Q: The target is a phosphatidylserine/phosphatidylglycerophosphate/cardiolipin synthase family protein from Pseudomonadota.

Target sequence: MIKIASGGVGGVDALHLQNVQHVLVIVHRAFARAELAAPAAIQGAFIPVGGTFTAFSALTKIFETATSSILIVDPHADGNLLSEYALSAPENVTVMVLADQATHKPGLKPAAQHWVNQYGQSRPLQIRLAPERTLHDREIIVDDRDVWSLGQSFNALAKRSSTSLGCVDADTAKLKISAYGQMWASATPP

Starting minibinder: MDFEFVLRQLRRRARREGRGFIISLYRRFKDDLIEQGLEEELRRFLRFIRELYPDDDLSDLFR

A model of the two together, with the target as the first chain:
């Protein structure tokens, strides 16, 4: 029998603590079993031409891991970044998109407006535009900790050529987080 | 496996984002699933859509 502990102190609490410890073991085992059922890490994933399901699955898993923030760096960001991928992030995770001032796609702004109108209270979104030709890479920075590099912009992902998605090592991740954080701070709203 | 994970996420998103989003993803996934020989997964996806929208006319998904 599993019960949520509701509090209590004193000597009778030894039996209560035993029940709480049993619940914690059951919860930890269920959590571990759920993690084993999920694919391991999405690391070094190769996404073949036409691999739309593979790309969607991989990105969905990355976005769902976020607990506080996601910074998405995509110079040619389009609305599908928001409508197809970034909405996989949990509620109350702040989504930030850093795109190129000159080469982001026209669909980005309408998609951002729709997101704000429909979800803005529960799904914070910020878009900023970096000066042209200062962004060259595609990165997903989760919780200011994990960095994932993607070989192509989200709008064209695996459509014309294969691409890769990889988790960046911790030392390189710290450098990228710092660099893109500075670029974000100096970037302008659209 | 990855397919069941995707369907669980799509159920949550369908409630939030509506029928059009799910139908557009089906059309994008259809060719990929066929090319990979995953026709049973495609049938599972169609059954999932019928379960989500049992009163809708979905004949346009079959051409």
């Amino acid at each position: 029998m599993i019960k949520i502990a509701s509090g209590g102190v004193g000597g009778v609490d030894a039996l209560h603590l035993q029940n709480v410890q049993h619940v914690l073991v059951i919860v930890h085992r269920a959590f571990a079993r759920a993690e084993l059922a999920a694919p391991a890490a999405i690391q070094g994933a190769f996404i073949p031409v036409g691999g739309t399901f593979t790309a969607f699955s991989a990105l969905t898993k990355i976005f769902e891991t976020a607990t506080s923030s996601i910074l998405i760096v995509d110079p040619h960001a389009d609305g599908n970044l928001l409508s197809e991928y970034a909405l996989s992030a949990p509620e109350n995770v702040t989504v930030m998109v850093l795109a190129d001032q000159a080469t982001h796609k026209p669909g980005l702004k309408p998609a951002a407006q729709h997101w704000v109108n429909q979800y803005g209270q529960s799904r914070p979104l910020q878009i900023r535009l970096a000066p042209e030709r200062t962004l060259h890479d595609r990165e997903i920075i989760v919780d200011d900790r994990d960095v994932w590099s993607l070989g192509q912009s989200f709008n064209a992902l695996a459509k014309r050529s294969s691409t890769s998605l990889g988790c960046v090592d911790a030392d390189t991740a710290k450098l990228k987080i710092s660099a893109y954080g500075q670029m974000w701070a100096s970037a302008t709203p659209p | 496996m990855d397919f069941e994970f995707v369907l669980r996420q799509l159920r949550r998103r369908a409630r939030r984002e509506g029928r059009g989003f799910i139908i557009s993803l089906y059309r994008r996934f259809k060719d990929d699933l066929i090319e990979q020989g995953l026709e049973e997964e495609l049938r599972r996806f169609l059954r999932f859509i019928r379960e989500l929208y049992p009163d809708d006319d979905l004949s346009d998904l079959f051409r």

All structures and outcomes here are computed predictions, not measurements. What do the binder substitutions R16D, R19P and Q36R do?

A: This design is expected to be a weaker binder than the starting template. Position 16 lies in helix 1 and the others in helix 2, but neither binder has a reliable pose, so contacts cannot explain the difference.

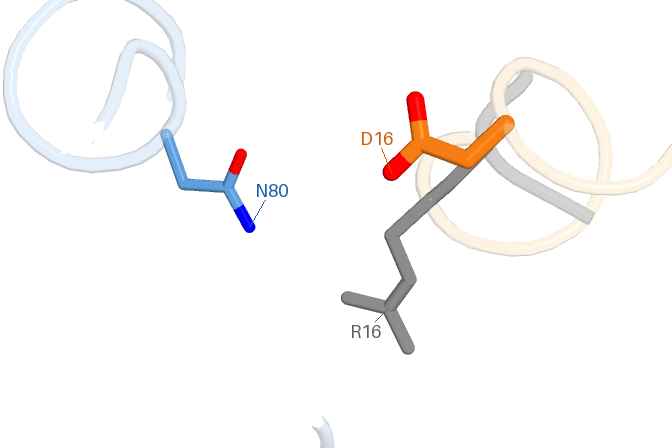
R16D near target N80, with the old side chain gray, the new one orange and the target residue blue. Each close-up shows one of several predicted models, with close polar atoms joined by dashes; the text follows the consensus of the predictions, so the two can differ.

Q: What about Q9E in helix 1 with D32N in helix 2?

A: Weaker binding is predicted. The pair adds a negative charge to one helix and removes one from the other, but where either meets the target remains uncertain.

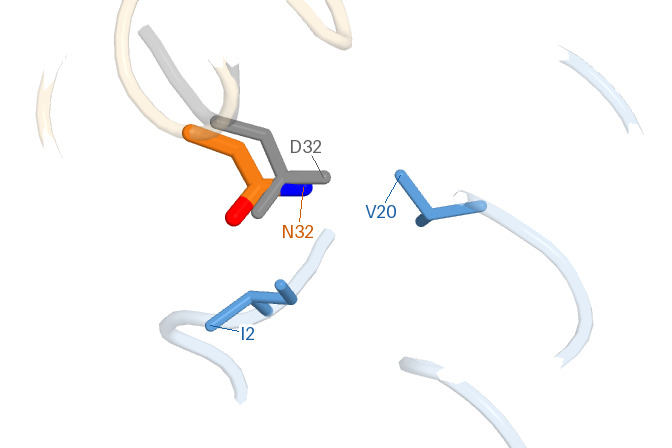
D32N with target I2 and V20.

Q: And R16D and Q36R with L38M, in the loop after helix 2?

A: That is also expected to bind more weakly. Again there is no dependable pose to interpret, and the starting sequence stays the template.

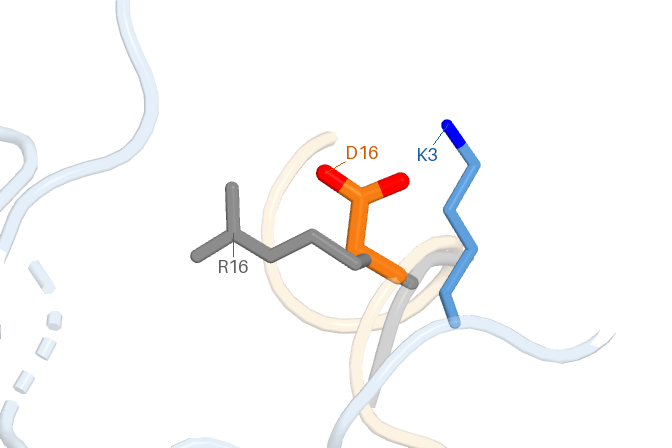
R16D with target K3.

Q: How does Q9I fare alongside R16D and Q36R?

A: It is expected to be a stronger binder and becomes the template. A defined pose emerges: I9 rests against target T60 and E64, D16 makes a backbone hydrogen bond to target Q118, and R36 lies against target H28 and A32 while hydrogen-bonding to T54. Isoleucine plausibly suits the nonpolar parts of those threonine and glutamate side chains. The earlier designs with R16D and Q36R point toward Q9I as important, but each had its own third substitution.

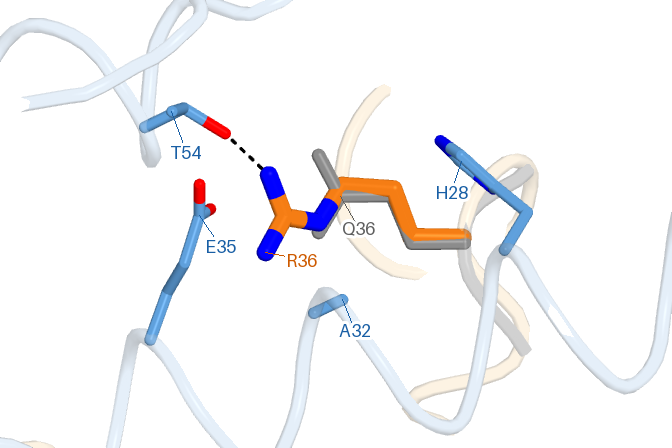
Q36R with target H28, A32, E35 and T54.

Q: What follows from F21E and D32N, both in helix 2?

A: A much weaker binder is expected, with no settled pose. In the template, F21 only grazes target S83, while D32 touches target G51 and hydrogen-bonds to the backbone of T52, F53 and T54. Aspartate suits the exposed backbone NH groups at the start of a helix, so neutral asparagine may hold this site less well, though F21E could also contribute.

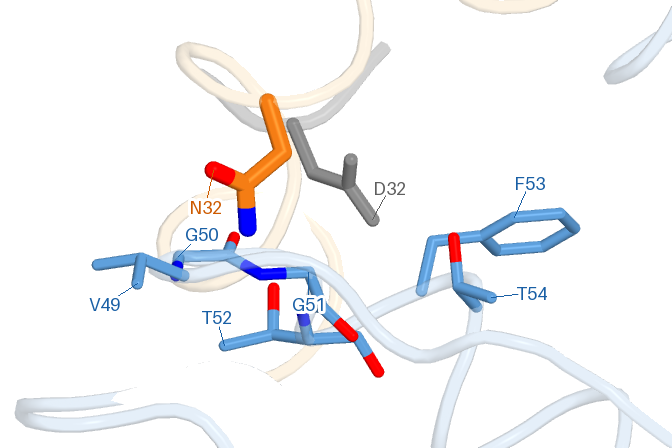
D32N beside the target stretch from V49 to T54.

Q: What about F29A in helix 2 and E41D in helix 3?

A: Predicted binding is far weaker, and the placement becomes uncertain. The F29 ring sits against target T52, F53 and F56, and E41 forms a salt bridge with target R33. Alanine probably leaves the aromatic patch uncovered, and the shorter aspartate may not reach the arginine.

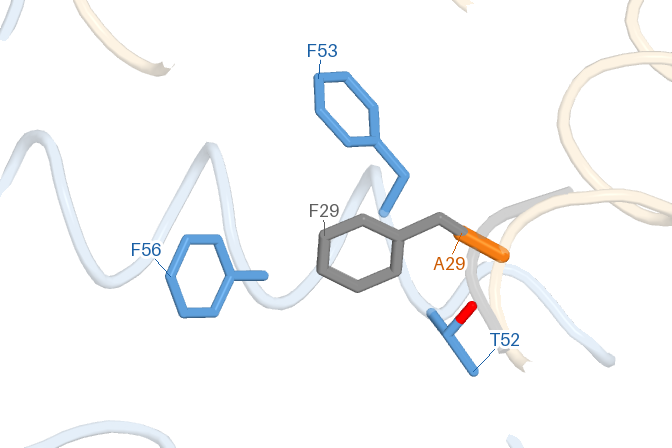
F29A with target T52, F53 and F56.

Q: How do R8K and E17V in helix 1 do with R19P?

A: The design is expected to be a stronger binder, and all three carry forward. E17 hydrogen-bonds to target Y119; V17 instead nestles against target L87 and Y119, with a backbone hydrogen bond to the latter, suggesting that this patch suits a nonpolar side chain. K8 brushes target V20, Q21 and L24, whereas R8 has no lasting contact, nor does either residue at 19.

The pose also shifts. Binder R13 gains a salt bridge to target E64, plus packing and a hydrogen bond at the backbone of S88, giving up its bond to the S83 backbone. Binder R12 loses its own bond to target S88 but escapes the like charge of target R123. No single substitution can take the credit.

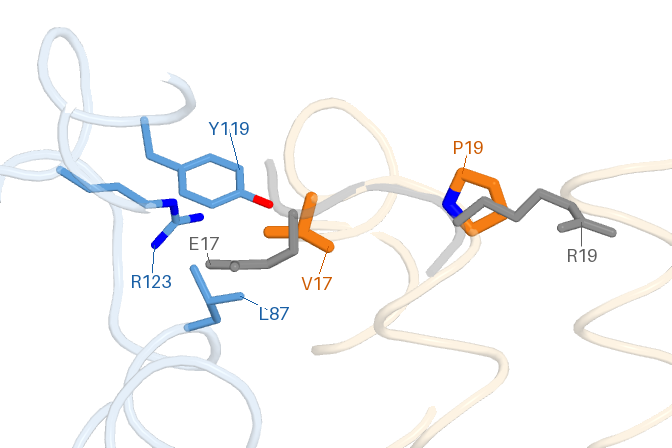
E17V and R19P with target L87, Y119 and R123.

Q: What happens with M1I at the N-terminus, D32W and R36Y?

A: This is expected to be a much weaker binder, and it cannot be placed reliably. M1 has no persistent contact, but D32 hydrogen-bonds to the backbone of target T52 and F53, and R36 to target T54. Tryptophan cannot accept hydrogen bonds as aspartate does, and may crowd the target's G50 and G51 loop.

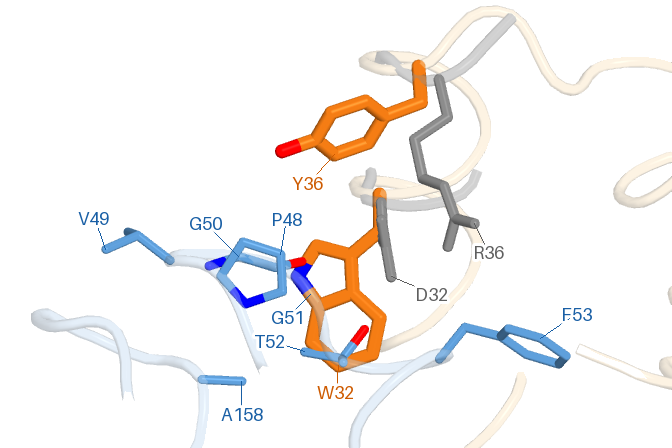
D32W and R36Y with target P48 through F53 and A158.

Q: And F5H in helix 1, with F21V and R28A in helix 2?

A: Binding is predicted to weaken sharply, leaving no clear pose. F5 lies against target T60 and K61, and F21 now covers target F56, S83, E84 and L87. R28 forms a salt bridge with target E84 and hydrogen bonds that include one to Y85. Smaller side chains likely sacrifice both packing and charge pairing.

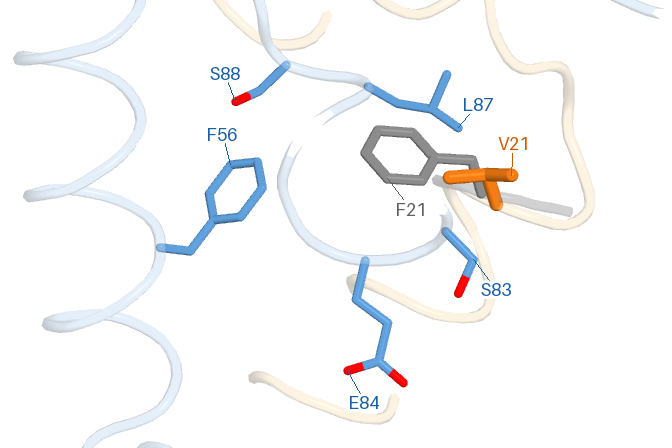
F21V with target F56, S83, E84, L87 and S88.

Q: What about D2Y and R13L in helix 1, plus D32T?

A: The expectation is a far weaker binder, without a trustworthy pose. In the template, D2 pairs with target K61, R13 pairs with target E64 and bonds to the backbone of S88 and A89, and D32 holds the target backbone at T52 and F53. All three replacements are uncharged, which probably undoes much of this polar network.

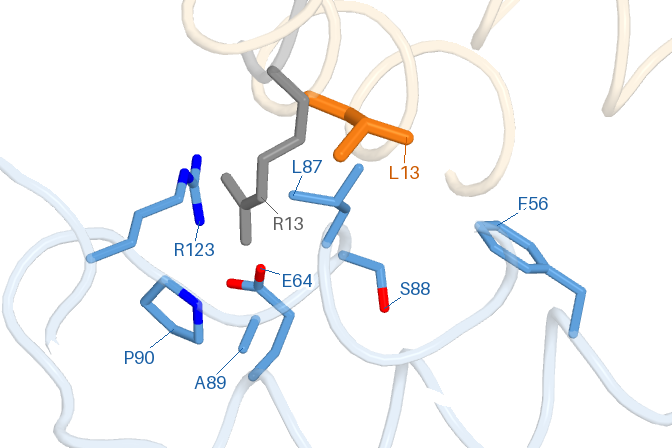
R13L with target E64, S88, A89 and R123.

Q: How does L25N in helix 2 fare with L46R in helix 3?

A: It is expected to be a much stronger binder and becomes the template. The contacts do not readily explain so large a gain: N25 touches target F56 just as L25 does, and neither residue at 46 steadily meets the target. The pose moves, bringing D16 against target E91 and F21 against target S88. Contacts lapse between R13 and target A89, F21 and target S83, and L33 and target F53. Either substitution might act indirectly by reseating the helices.

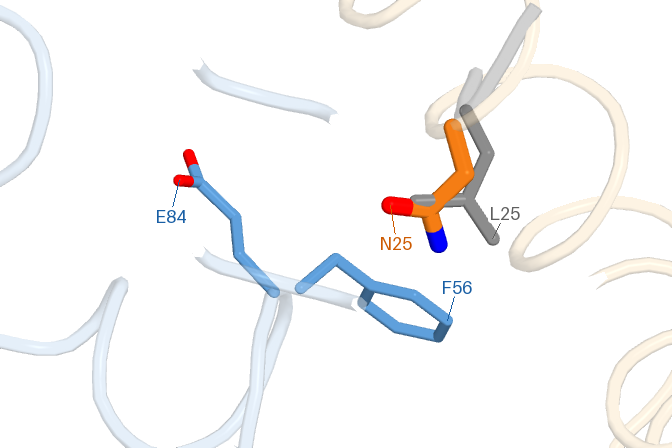
L25N with target F56 and E84.

Q: What do R28I, D32Y and R36K do along helix 2?

A: They are expected to give a much weaker binder, with its position unresolved. Isoleucine cannot reproduce the polar bonds from R28 to target E84 and Y85, and tyrosine is probably too bulky for the D32 site beside target G51. Lysine keeps the charge of R36 but may miss its hydrogen bond to target T54.

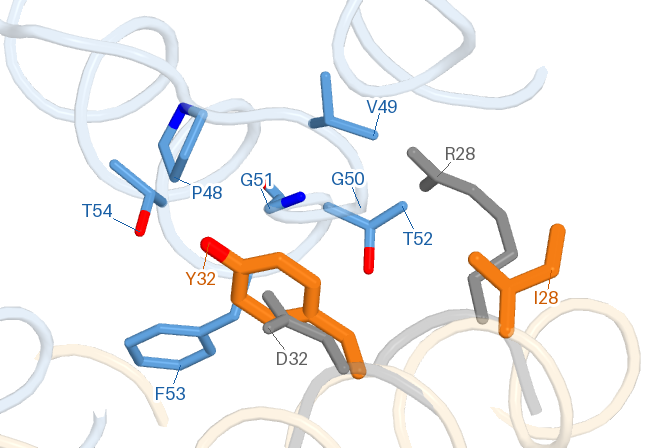
D32Y and R28I with target P48 through T54.

Q: And D2M and F3Y at the start of helix 1, with N25R?

A: Far weaker binding is predicted, and the pose is in doubt. D2 and F3 both lean on target F53, and methionine cannot keep the D2 salt bridge to target K61. A long, charged arginine may also fit poorly where N25 meets target F56.

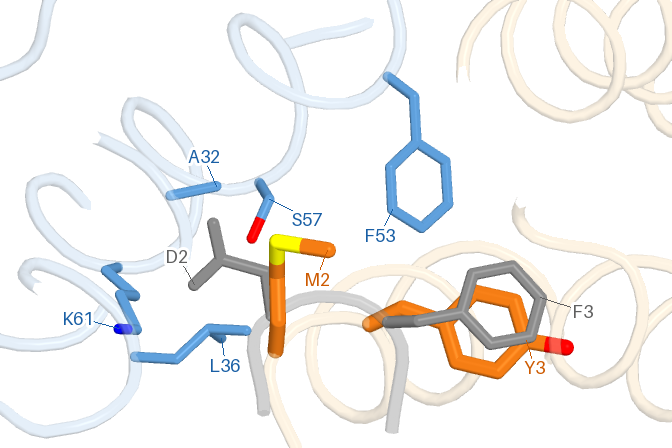
D2M and F3Y with target A32, L36, F53, S57 and K61.

Q: What comes of R13H, F21M and D32G?

A: A much weaker binder is expected, with no convincing placement. Histidine is probably too short and too weakly charged to replace R13 at target E64 and S88. Methionine lacks the ring that F21 sets against target F56 and L87, and glycine has no side chain to bond with the target backbone as D32 does.

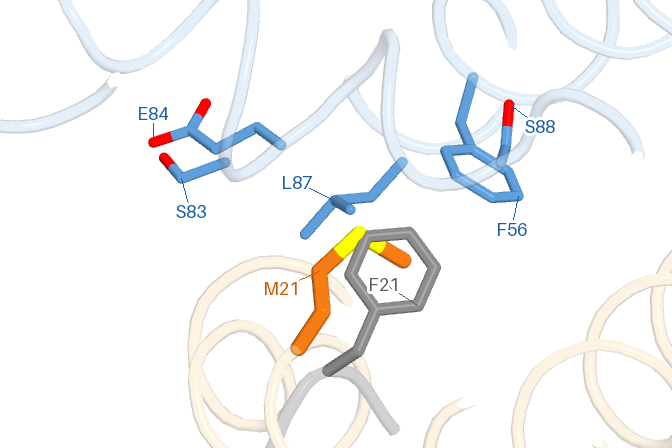
F21M with target F56, S83, E84, L87 and S88.

Q: What about F5V, N25L and E41L?

A: This design is expected to bind much more weakly and has no well-defined pose. Valine may be too small to span target T60, K61 and E64 as F5 does, while E41 has no stable contact in this template. N25L restores the leucine beside target F56, but the accompanying substitutions obscure its effect.

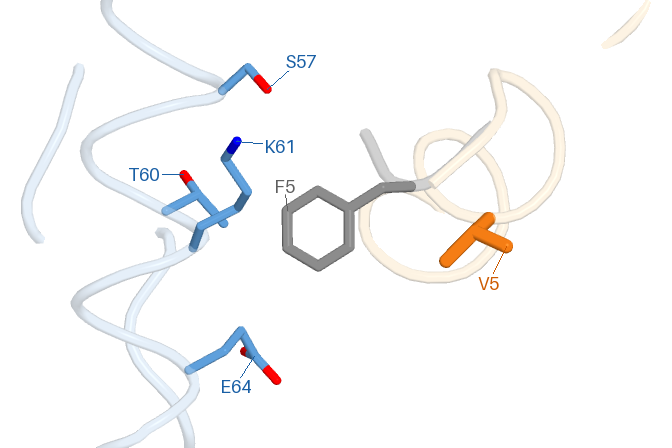
F5V with target S57, T60, K61 and E64.

Q: Which design is best overall?

A: The template carrying R8K, Q9I, R16D, E17V, R19P, L25N, Q36R and L46R. It has a confidently modelled interface and is expected to be a much stronger binder than the start.

Final sequence: MDFEFVLKILRRRARDVGPGFIISNYRRFKDDLIERGLEEELRRFRRFIRELYPDDDLSDLFR

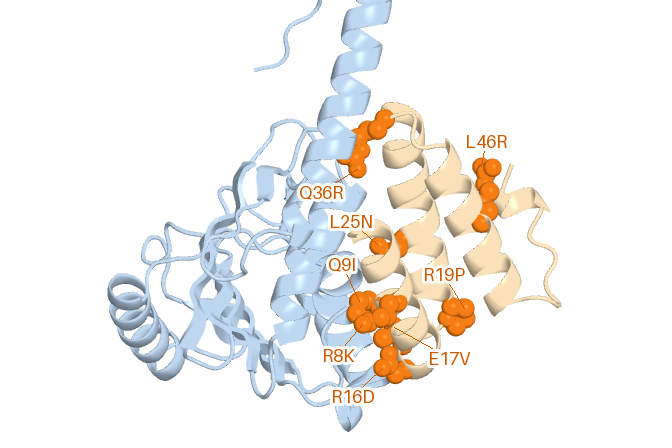
The final complex, with the target pale blue, the binder pale orange and side chains that differ from the start as orange spheres.

Q: What does this target want from a binder?

A: The predictions favor a largely nonpolar face on helices 1 and 2. Binder F3, V6, L10, F21 and F29 cover the patch around target F53 and F56. Binder F5 and I9 lie over target T60 and E64, and binder V17 meets target L87 and Y119.

Around that face, they favor complementary charges: binder D2 with target K61, binder R12 and R13 with target E64, binder D16 with target R123, and binder R28 with target E84. They also favor a compact aspartate at binder position 32 for the backbone of target T52 and F53, with binder R36 reaching target T54. Binder N25 and R46 are favored together, for unclear reasons.

The predictions argue against shrinking the binder's interface phenylalanines, neutralizing D2, R13 or R28, or replacing D32. Since every design combines substitutions, these preferences for individual positions remain inferences.